Interviewer: The target is a PAS domain S-box protein from Xanthomonas: MRLSHLLGRVFSFWGRGLQHKVAAVDRVMAVIEFDLDGRILDANSNFLALMGYRLDEVVGQHHRMFVTAADRDSESYRHFWEGLRRGDFNAGRFCRLDRRGHEVWINASY

The starting minibinder is: SPAYVFARSGGRVIGLRRRGDPPRILEYVFLNYPGARERYEEVYEEIRRLAEANPDDEDLRALYEFFEFQLELVRRFLPQ

A model of the two together, with the target as the first chain:
């Protein structure tokens, strides 16, 4: 077997981009993406269904739209974003608001 | 094409992010519907098998590490 033939088969098999492999996340998780200011850039269908929104209702809005009144002006919420901007890992159980204003408890990581 | 990178802390793959301009933050929410944990574990096992079959594929290995870490969080926070 020629080396060029073997290499061709290897590259063909492994030539797929990471995006094909990352699609597995979309099968099992709700995902939402933000800029460093907390503005919503994108969300997958799982997240939209969980929270009861359409994508066009959330893109450009701030994450605080999902946060209870008690939390959105809190020092804890400010520190939450400051940590994320620094690249700190966070995970836990959070209370959020869906489109109808009902409390949704989520388990999330960042 | 967008390039994805893996976020690491303490030697663990804790997340995925798109390398882009500007920088971005991803939130991963564990789904909580009947059978969601089993579905997650099925996908996790699929990725494990692919990573074992392709030991030189660094992206598959990192994806497996990410799912492994997320499964640990699920087991800690969402006991069966």
């Amino acid at each position: 077997m020629r080396l060029s033939h073997l290499l061709g088969r290897v590259f063909s098999f492994w030539g797929r981009g990471l995006q094909h492999k990352v699609a597995a996340v979309d099968r099992v998780m709700a995902v939402i993406e933000f800029d460093l200011d907390g503005r919503i850039l994108d969300a997958n269908s799982n997240f939209l269904a969980l929270m009861g929104y359409r994508l066009d209702e959330v893109v450009g809005q701030h994450h605080r739209m999902f946060v209870t009144a008690a939390d959105r002006d809190s020092e804890s919420y400010r520190h939450f974003w400051e940590g994320l901007r620094r690249g700190d890992f966070n995970a836990g159980r959070f209370c959020r608001l869906d489109r109808r204003g009902h409390e949704v408890w989520i388990n999330a990581s960042y | 094409s967008p390039a994805y990178v893996f976020a690491r802390s303490g030697g663990r793959v804790i997340g995925l992010r798109r390398r882009g301009d500007p920088p971005r933050i991803l939130e991963y929410v564990f789904l909580n519907y009947p059978g969601a944990r089993e579905r997650y574990e099925e996908v996790y096992e699929e990725i494990r098998r692919l990573a074992e079959a392709n030991p030189d594929d660094e992206d598959l290995r990192a994806l497996y590490e990410f799912f492994e870490f997320q499964l640990e969080l699920v087991r800690r926070f969402l006991p069966q």

Designer: Every structure and binding outcome here is predicted from a modeled interface, not measured.

Interviewer: In the binder's first helix, E46 forms a salt bridge with target R27. Say whether E46M raises predicted binding.

Designer: It doesn't; it lowers it. Methionine finds no steady partner, and losing the charge pair probably explains the decline. The starting design remains the reference.

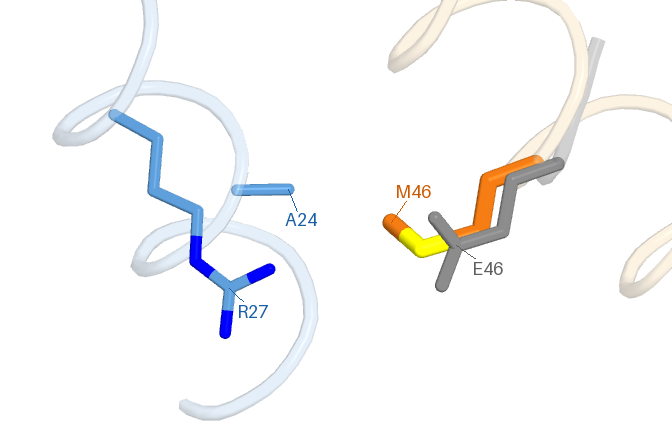
E46M near target A24 and R27, with the old side chain gray, the new one orange and target residues blue. The close-ups each come from a single predicted structure, whose polar contacts are dashed; only those that persist from model to model count as bonds in the text.

Interviewer: E27, in the third strand, pairs backbones with target I32, touches its side chain and hydrogen-bonds to target Y110. Can E27H out-bind the reference in the model?

Designer: No, it falls short. Histidine keeps those interactions and adds target F34 and A108, but binder contacts with target L18, Q19 and V22 disappear. The ring may fit awkwardly.

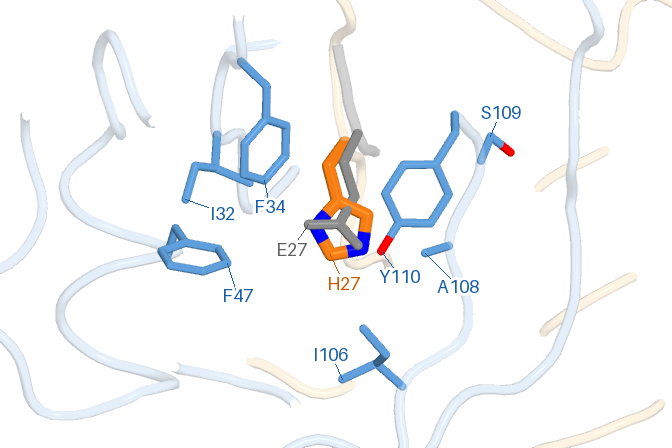
E27H among target I32, F34, A108 and Y110.

Interviewer: Would E27A, removing that glutamate's hydrogen bond to target Y110, be worth keeping?

Designer: Yes, predicted binding improves, and this mutant becomes the reference. Alanine retains the backbone pairing and touches target Y110. This largely nonpolar spot seems to prefer a small, uncharged side chain.

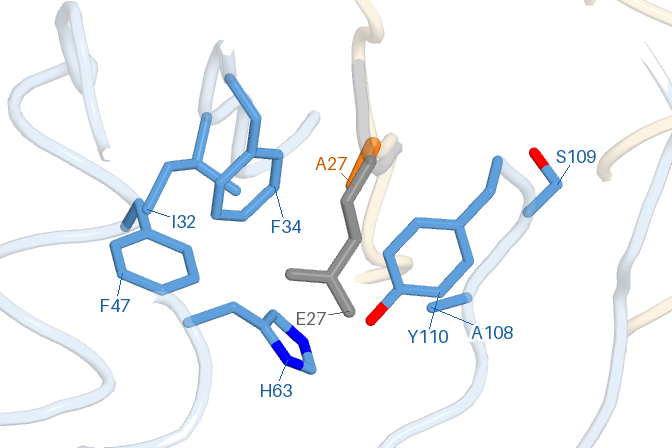
E27A near target I32, F34 and Y110.

Interviewer: Neighboring L26 rests against target E33. Does L26N tend to improve or spoil predicted binding?

Designer: It seems to do neither, so the reference stands. Asparagine also touches target E33, suggesting that this position needn't be hydrophobic.

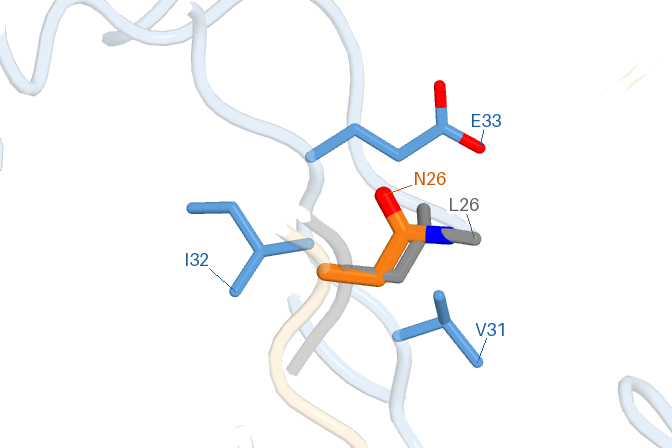
L26N beside target V31, I32 and E33.

Interviewer: Y28, on the same strand, touches target V25, M29 and V31 and makes a backbone hydrogen bond with target S109. Should Y28M be considered a predicted gain?

Designer: No, it loses heavily. Methionine keeps everything except the contact with target V25. A flexible chain probably covers this hydrophobic patch less well than a broad ring.

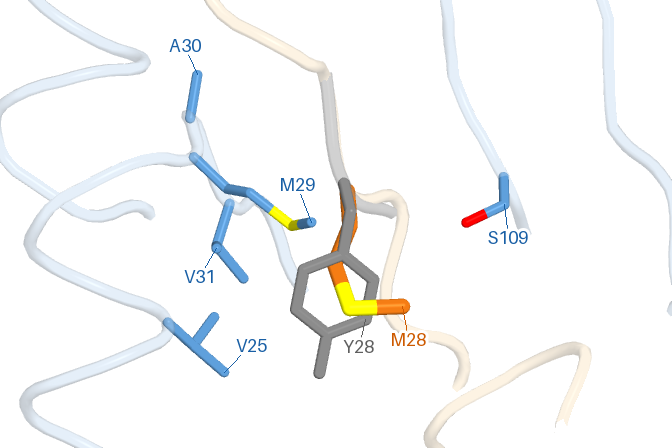
Y28M near target V25, M29, V31 and S109.

Interviewer: In the reference, R39 hydrogen-bonds to target R27's backbone and touches target V28, while second-helix L63 meets target K21. Judge R39E+L63I: does predicted binding drop?

Designer: Yes, it drops. Glutamate loses the hydrogen bond and only grazes target V28, while isoleucine adds target V22. The lost bond may matter, but either mutation could be responsible.

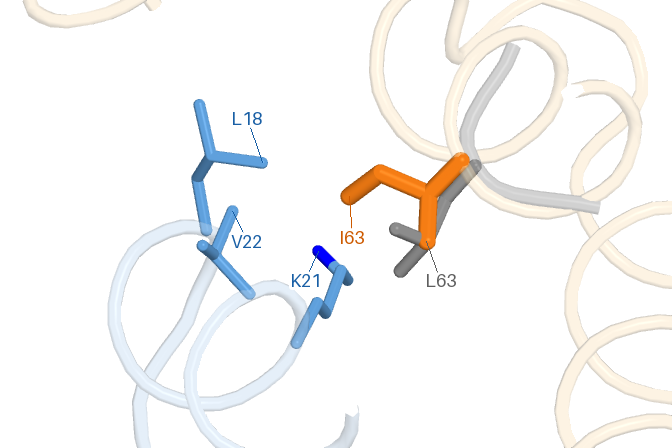
L63I near target L18, K21 and V22, with the old binder overlaid on the new pose.

Interviewer: R39Q+D59M replaces that arginine along with D59, which lies against target L18. Say whether it raises predicted binding.

Designer: It doesn't; it lowers it sharply. Q39 still touches target V28 and M59 target L18, but the bond to target R27 is gone again. Removing two charges together leaves the cause uncertain.

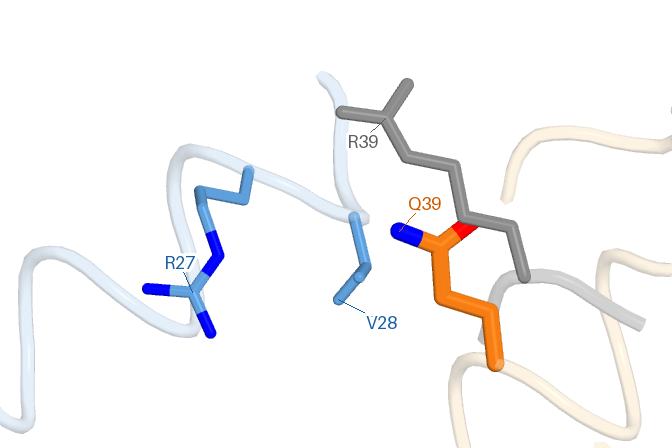
R39Q beside target R27 and V28.

Interviewer: First-strand Y4 covers target L18, Q19 and V22, and first-helix V43 touches target V28. Can Y4L+V43I out-bind the reference in the model?

Designer: No, it falls far short. I43 adds target A24, but L4 merely brushes target L18. Reduced coverage or crowding by isoleucine could each contribute.

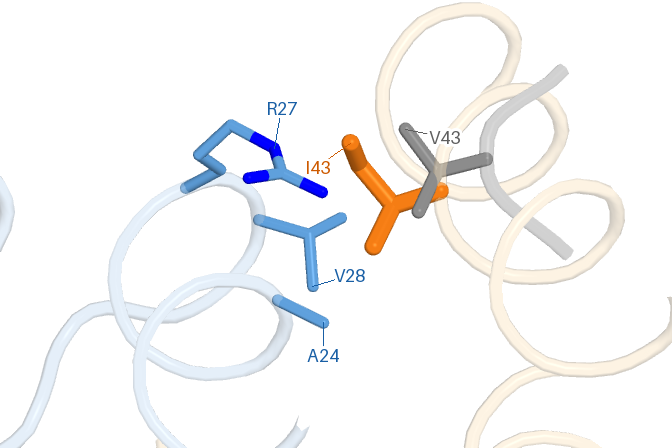
V43I near target A24, R27 and V28.

Interviewer: V29 pairs backbones with target A30 and touches both it and target I106. Would V29F+R39Q, which also replaces the arginine bonded to target R27, be worth keeping?

Designer: No, predicted binding declines. F29 adds target I32, F47 and A108, while Q39 loses the hydrogen bond. All three mutants replacing R39 fare worse, which suggests it helps, though none isolates it.

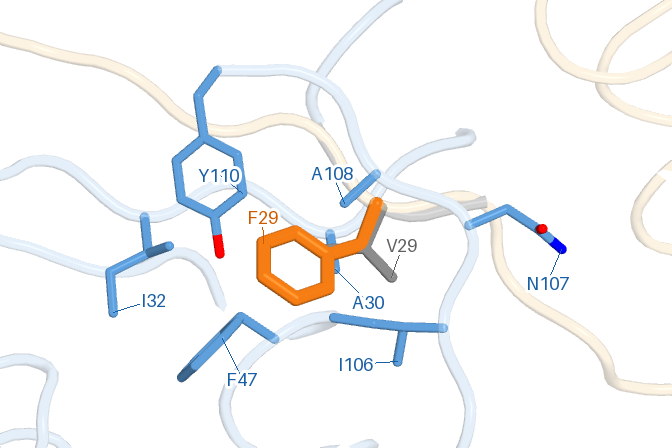
V29F among target A30, I32, F47, I106 and A108.

Interviewer: First-helix Y40 lies over target V28 and M29, and V74 skims target N107. Does Y40I+V74T tend to improve or spoil predicted binding?

Designer: It tends to spoil it badly. I40 reaches only target V28, and T74 has no stable target contact. Uncovering target M29 may be costly, though the polar threonine could also unsettle the binder's second helix.

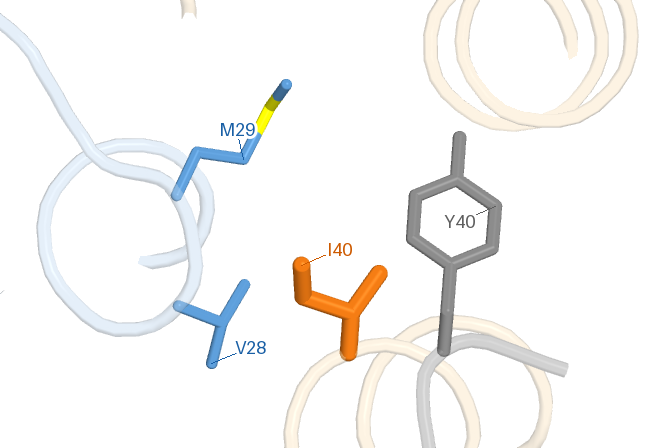
Y40I beside target V28 and M29.

Interviewer: Back at the leucine against target E33, should L26I count as a predicted gain?

Designer: No, binding is about neutral, and the reference stays. Isoleucine keeps that contact. As with asparagine, a similarly sized side chain seems to serve equally well.

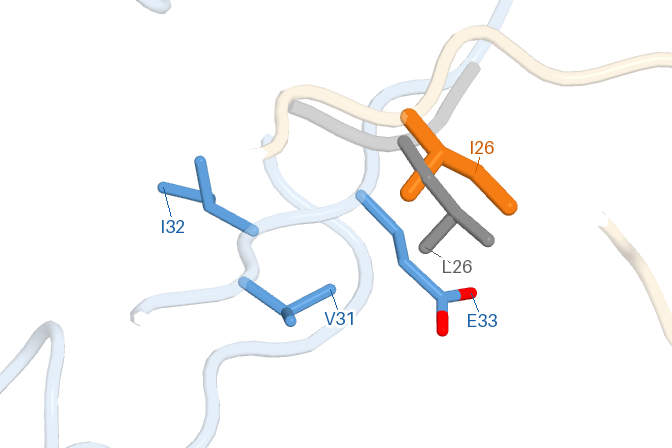
L26I beside target V31, I32 and E33.

Interviewer: A27 pairs backbones with target I32 and touches target Y110. Judge A27V: does predicted binding drop?

Designer: Yes, steeply. Valine adds side-chain contacts with target I32 and F34, yet the binder loses contacts with target L18, Q19 and V22, as it does with histidine. Extra bulk near the backbone probably shifts how the binder sits.

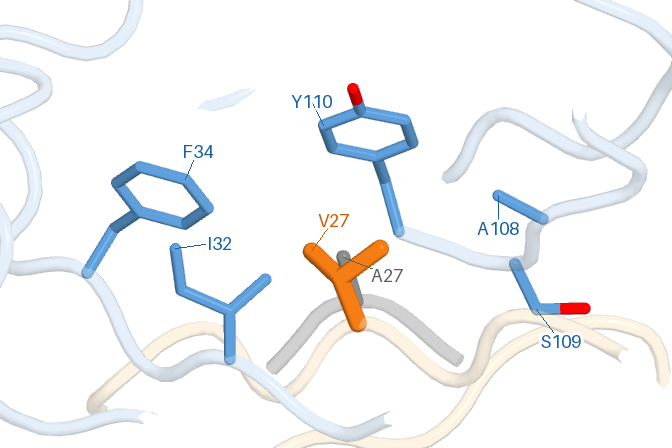
A27V among target I32, F34 and Y110.

Interviewer: L26Y+L63F replaces the leucines touching target E33 and K21, respectively. Say whether it raises predicted binding.

Designer: It doesn't; it lowers it. Y26 gains a hydrogen bond to target E33 and F63 adds target V25, but those same contacts with target L18, Q19 and V22 vanish. One or both rings may be too bulky.

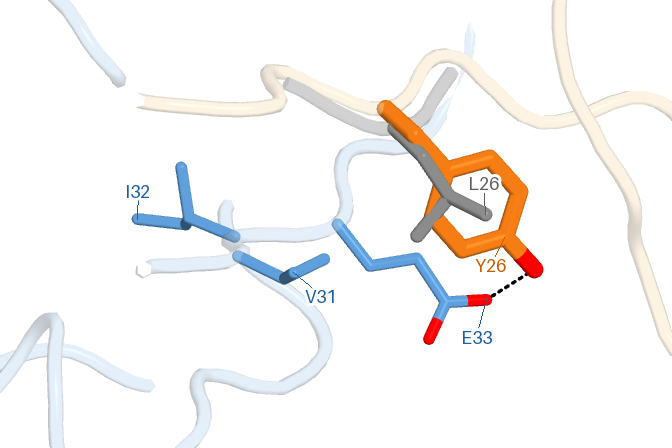
L26Y beside target V31, I32 and E33.

Interviewer: Second-strand R17 hydrogen-bonds to target G87's backbone, and Y40 covers target V28 and M29. Can R17I+Y40F out-bind the reference in the model?

Designer: No, it falls short. F40 keeps both contacts, while I17 has no lasting partner. That points toward the lost arginine bond, although the missing tyrosine hydroxyl could matter too.

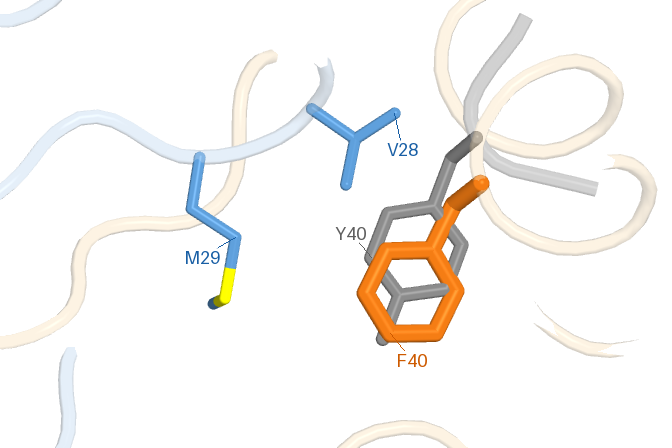
Y40F beside target V28 and M29.

Interviewer: Loop residue R24 touches target E33 and L41, forming a salt bridge with the glutamate. Would R24I be worth keeping?

Designer: No, predicted binding declines. Isoleucine touches both residues but cannot pair with the charge, so the salt bridge is the likely loss.

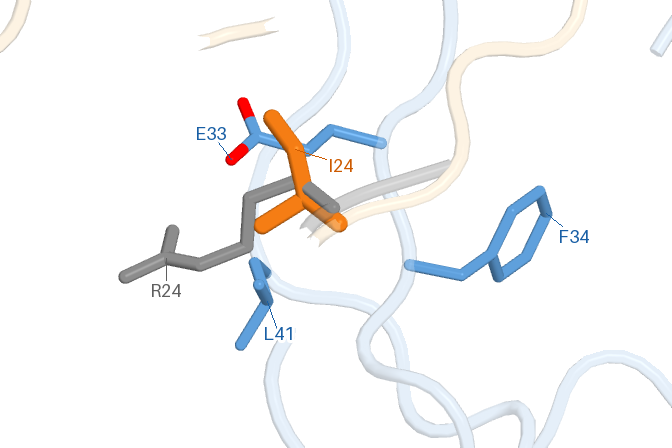
R24I near target E33, F34 and L41.

Interviewer: F6, in the first strand, leans on target L18. Does F6A tend to improve or spoil predicted binding?

Designer: It tends to improve it, and joins E27A in the reference. Alanine makes no steady target contact, and binder Y4 moves from target L18, Q19 and V22 to K21. Removing the ring may let the binder settle differently, but the contacts don't clearly explain the gain. Evidently, losing contacts around target L18 isn't always harmful.

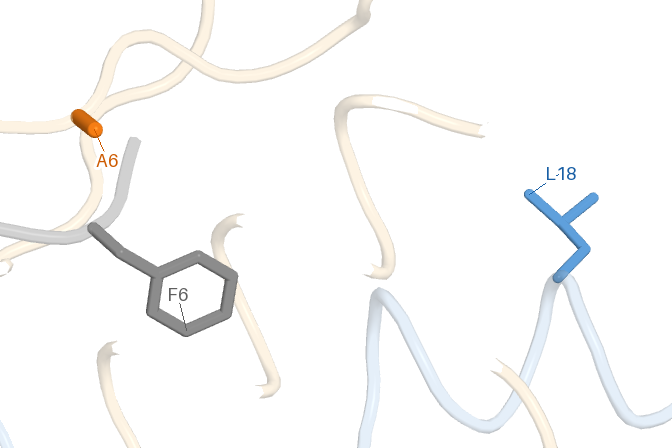
F6A near target L18.

Interviewer: Loop residue F30 touches target N107 and pairs with its backbone. Second-helix Q70 touches target M29 and hydrogen-bonds to target S109. Should F30Y+Q70H count as a predicted gain?

Designer: Yes, it gains, and both mutations enter the reference. Y30 keeps its hold on target N107, adds M29, A108 and S109, and hydrogen-bonds to that serine. H70 retains only target M29. Tyrosine's hydroxyl plausibly takes over the glutamine's role, but the credit belongs to the pair.

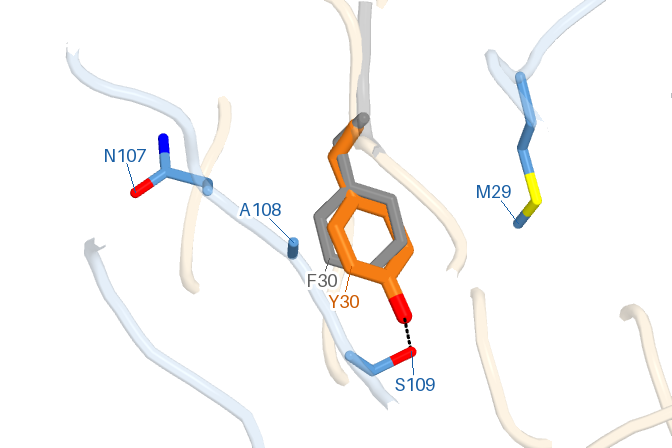
F30Y among target M29, N107, A108 and S109.

Interviewer: Y28 now touches target M29 and V31 while bonding to target S109's backbone, and F77 touches target G92 and N107. Judge Y28I+F77L: does predicted binding drop?

Designer: Yes, it drops. The backbone bond survives, but I28 loses target V31 and L77 loses target G92. Together with Y28M, this suggests position 28 benefits from its ring, though F77L may share the blame.

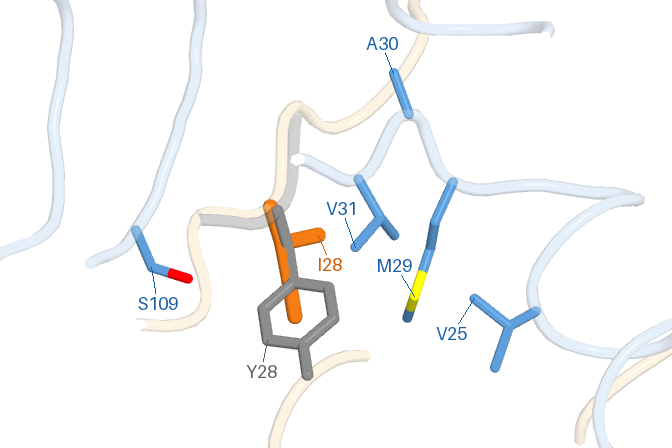
Y28I near target M29, V31 and S109.

Interviewer: L26 touches target E33, and second-helix F66 covers target V25 and M29. Say whether L26F+F66I raises predicted binding.

Designer: It doesn't; it lowers it. F26 keeps its contact, but I66 no longer holds the target. Exposing that hydrophobic patch is a plausible cause, although both mutants with a ring at position 26 fare worse.

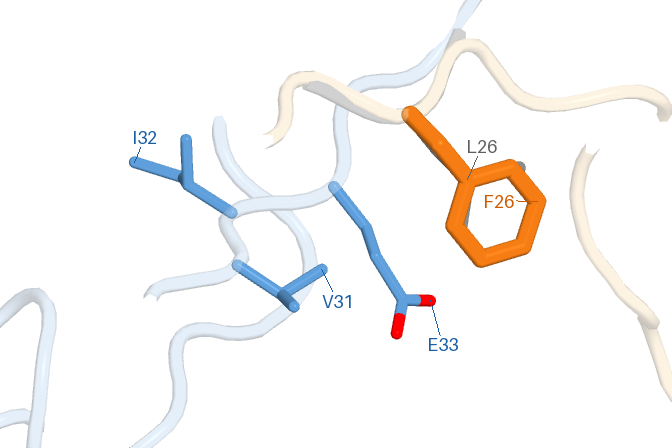
L26F beside target V31, I32 and E33.

Interviewer: Which design comes out best overall?

Designer: The one carrying F6A+E27A+F30Y+Q70H, predicted to bind far better than the start, with a confidently modeled interface: SPAYVAARSGGRVIGLRRRGDPPRILAYVYLNYPGARERYEEVYEEIRRLAEANPDDEDLRALYEFFEFHLELVRRFLPQ

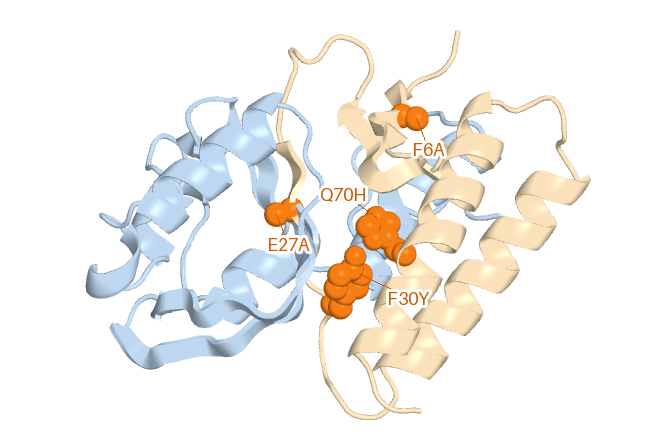
The final complex, with the target pale blue, the binder pale orange and side chains differing from the start as orange spheres.

Interviewer: What does this target want from a binder?

Designer: The predictions favor a strand whose positions 25, 27 and 29 pair backbones with target F34, I32 and A30, while 28 and 30 bond to target S109 and N107. Hydrophobic I25 and V29 fill nonpolar sites alongside. Position 27 does best as alanine, and 26 tolerates leucine, isoleucine or asparagine.

They also favor aromatic cover over target V25, V28, M29 and V31, from binder Y28 and, less certainly, Y40 and F66. Binder R24 and E46 supply opposite charges for target E33 and R27, and R39 probably helps through its hydrogen bond. Alanine suits position 6, and Y30 with H70 suits the region around target S109.

They argue against bulk at 27, shrinking Y28 and trading those salt bridges for hydrophobic side chains. Extra contacts alone are a poor guide, since several mutants gain them and still lose predicted binding.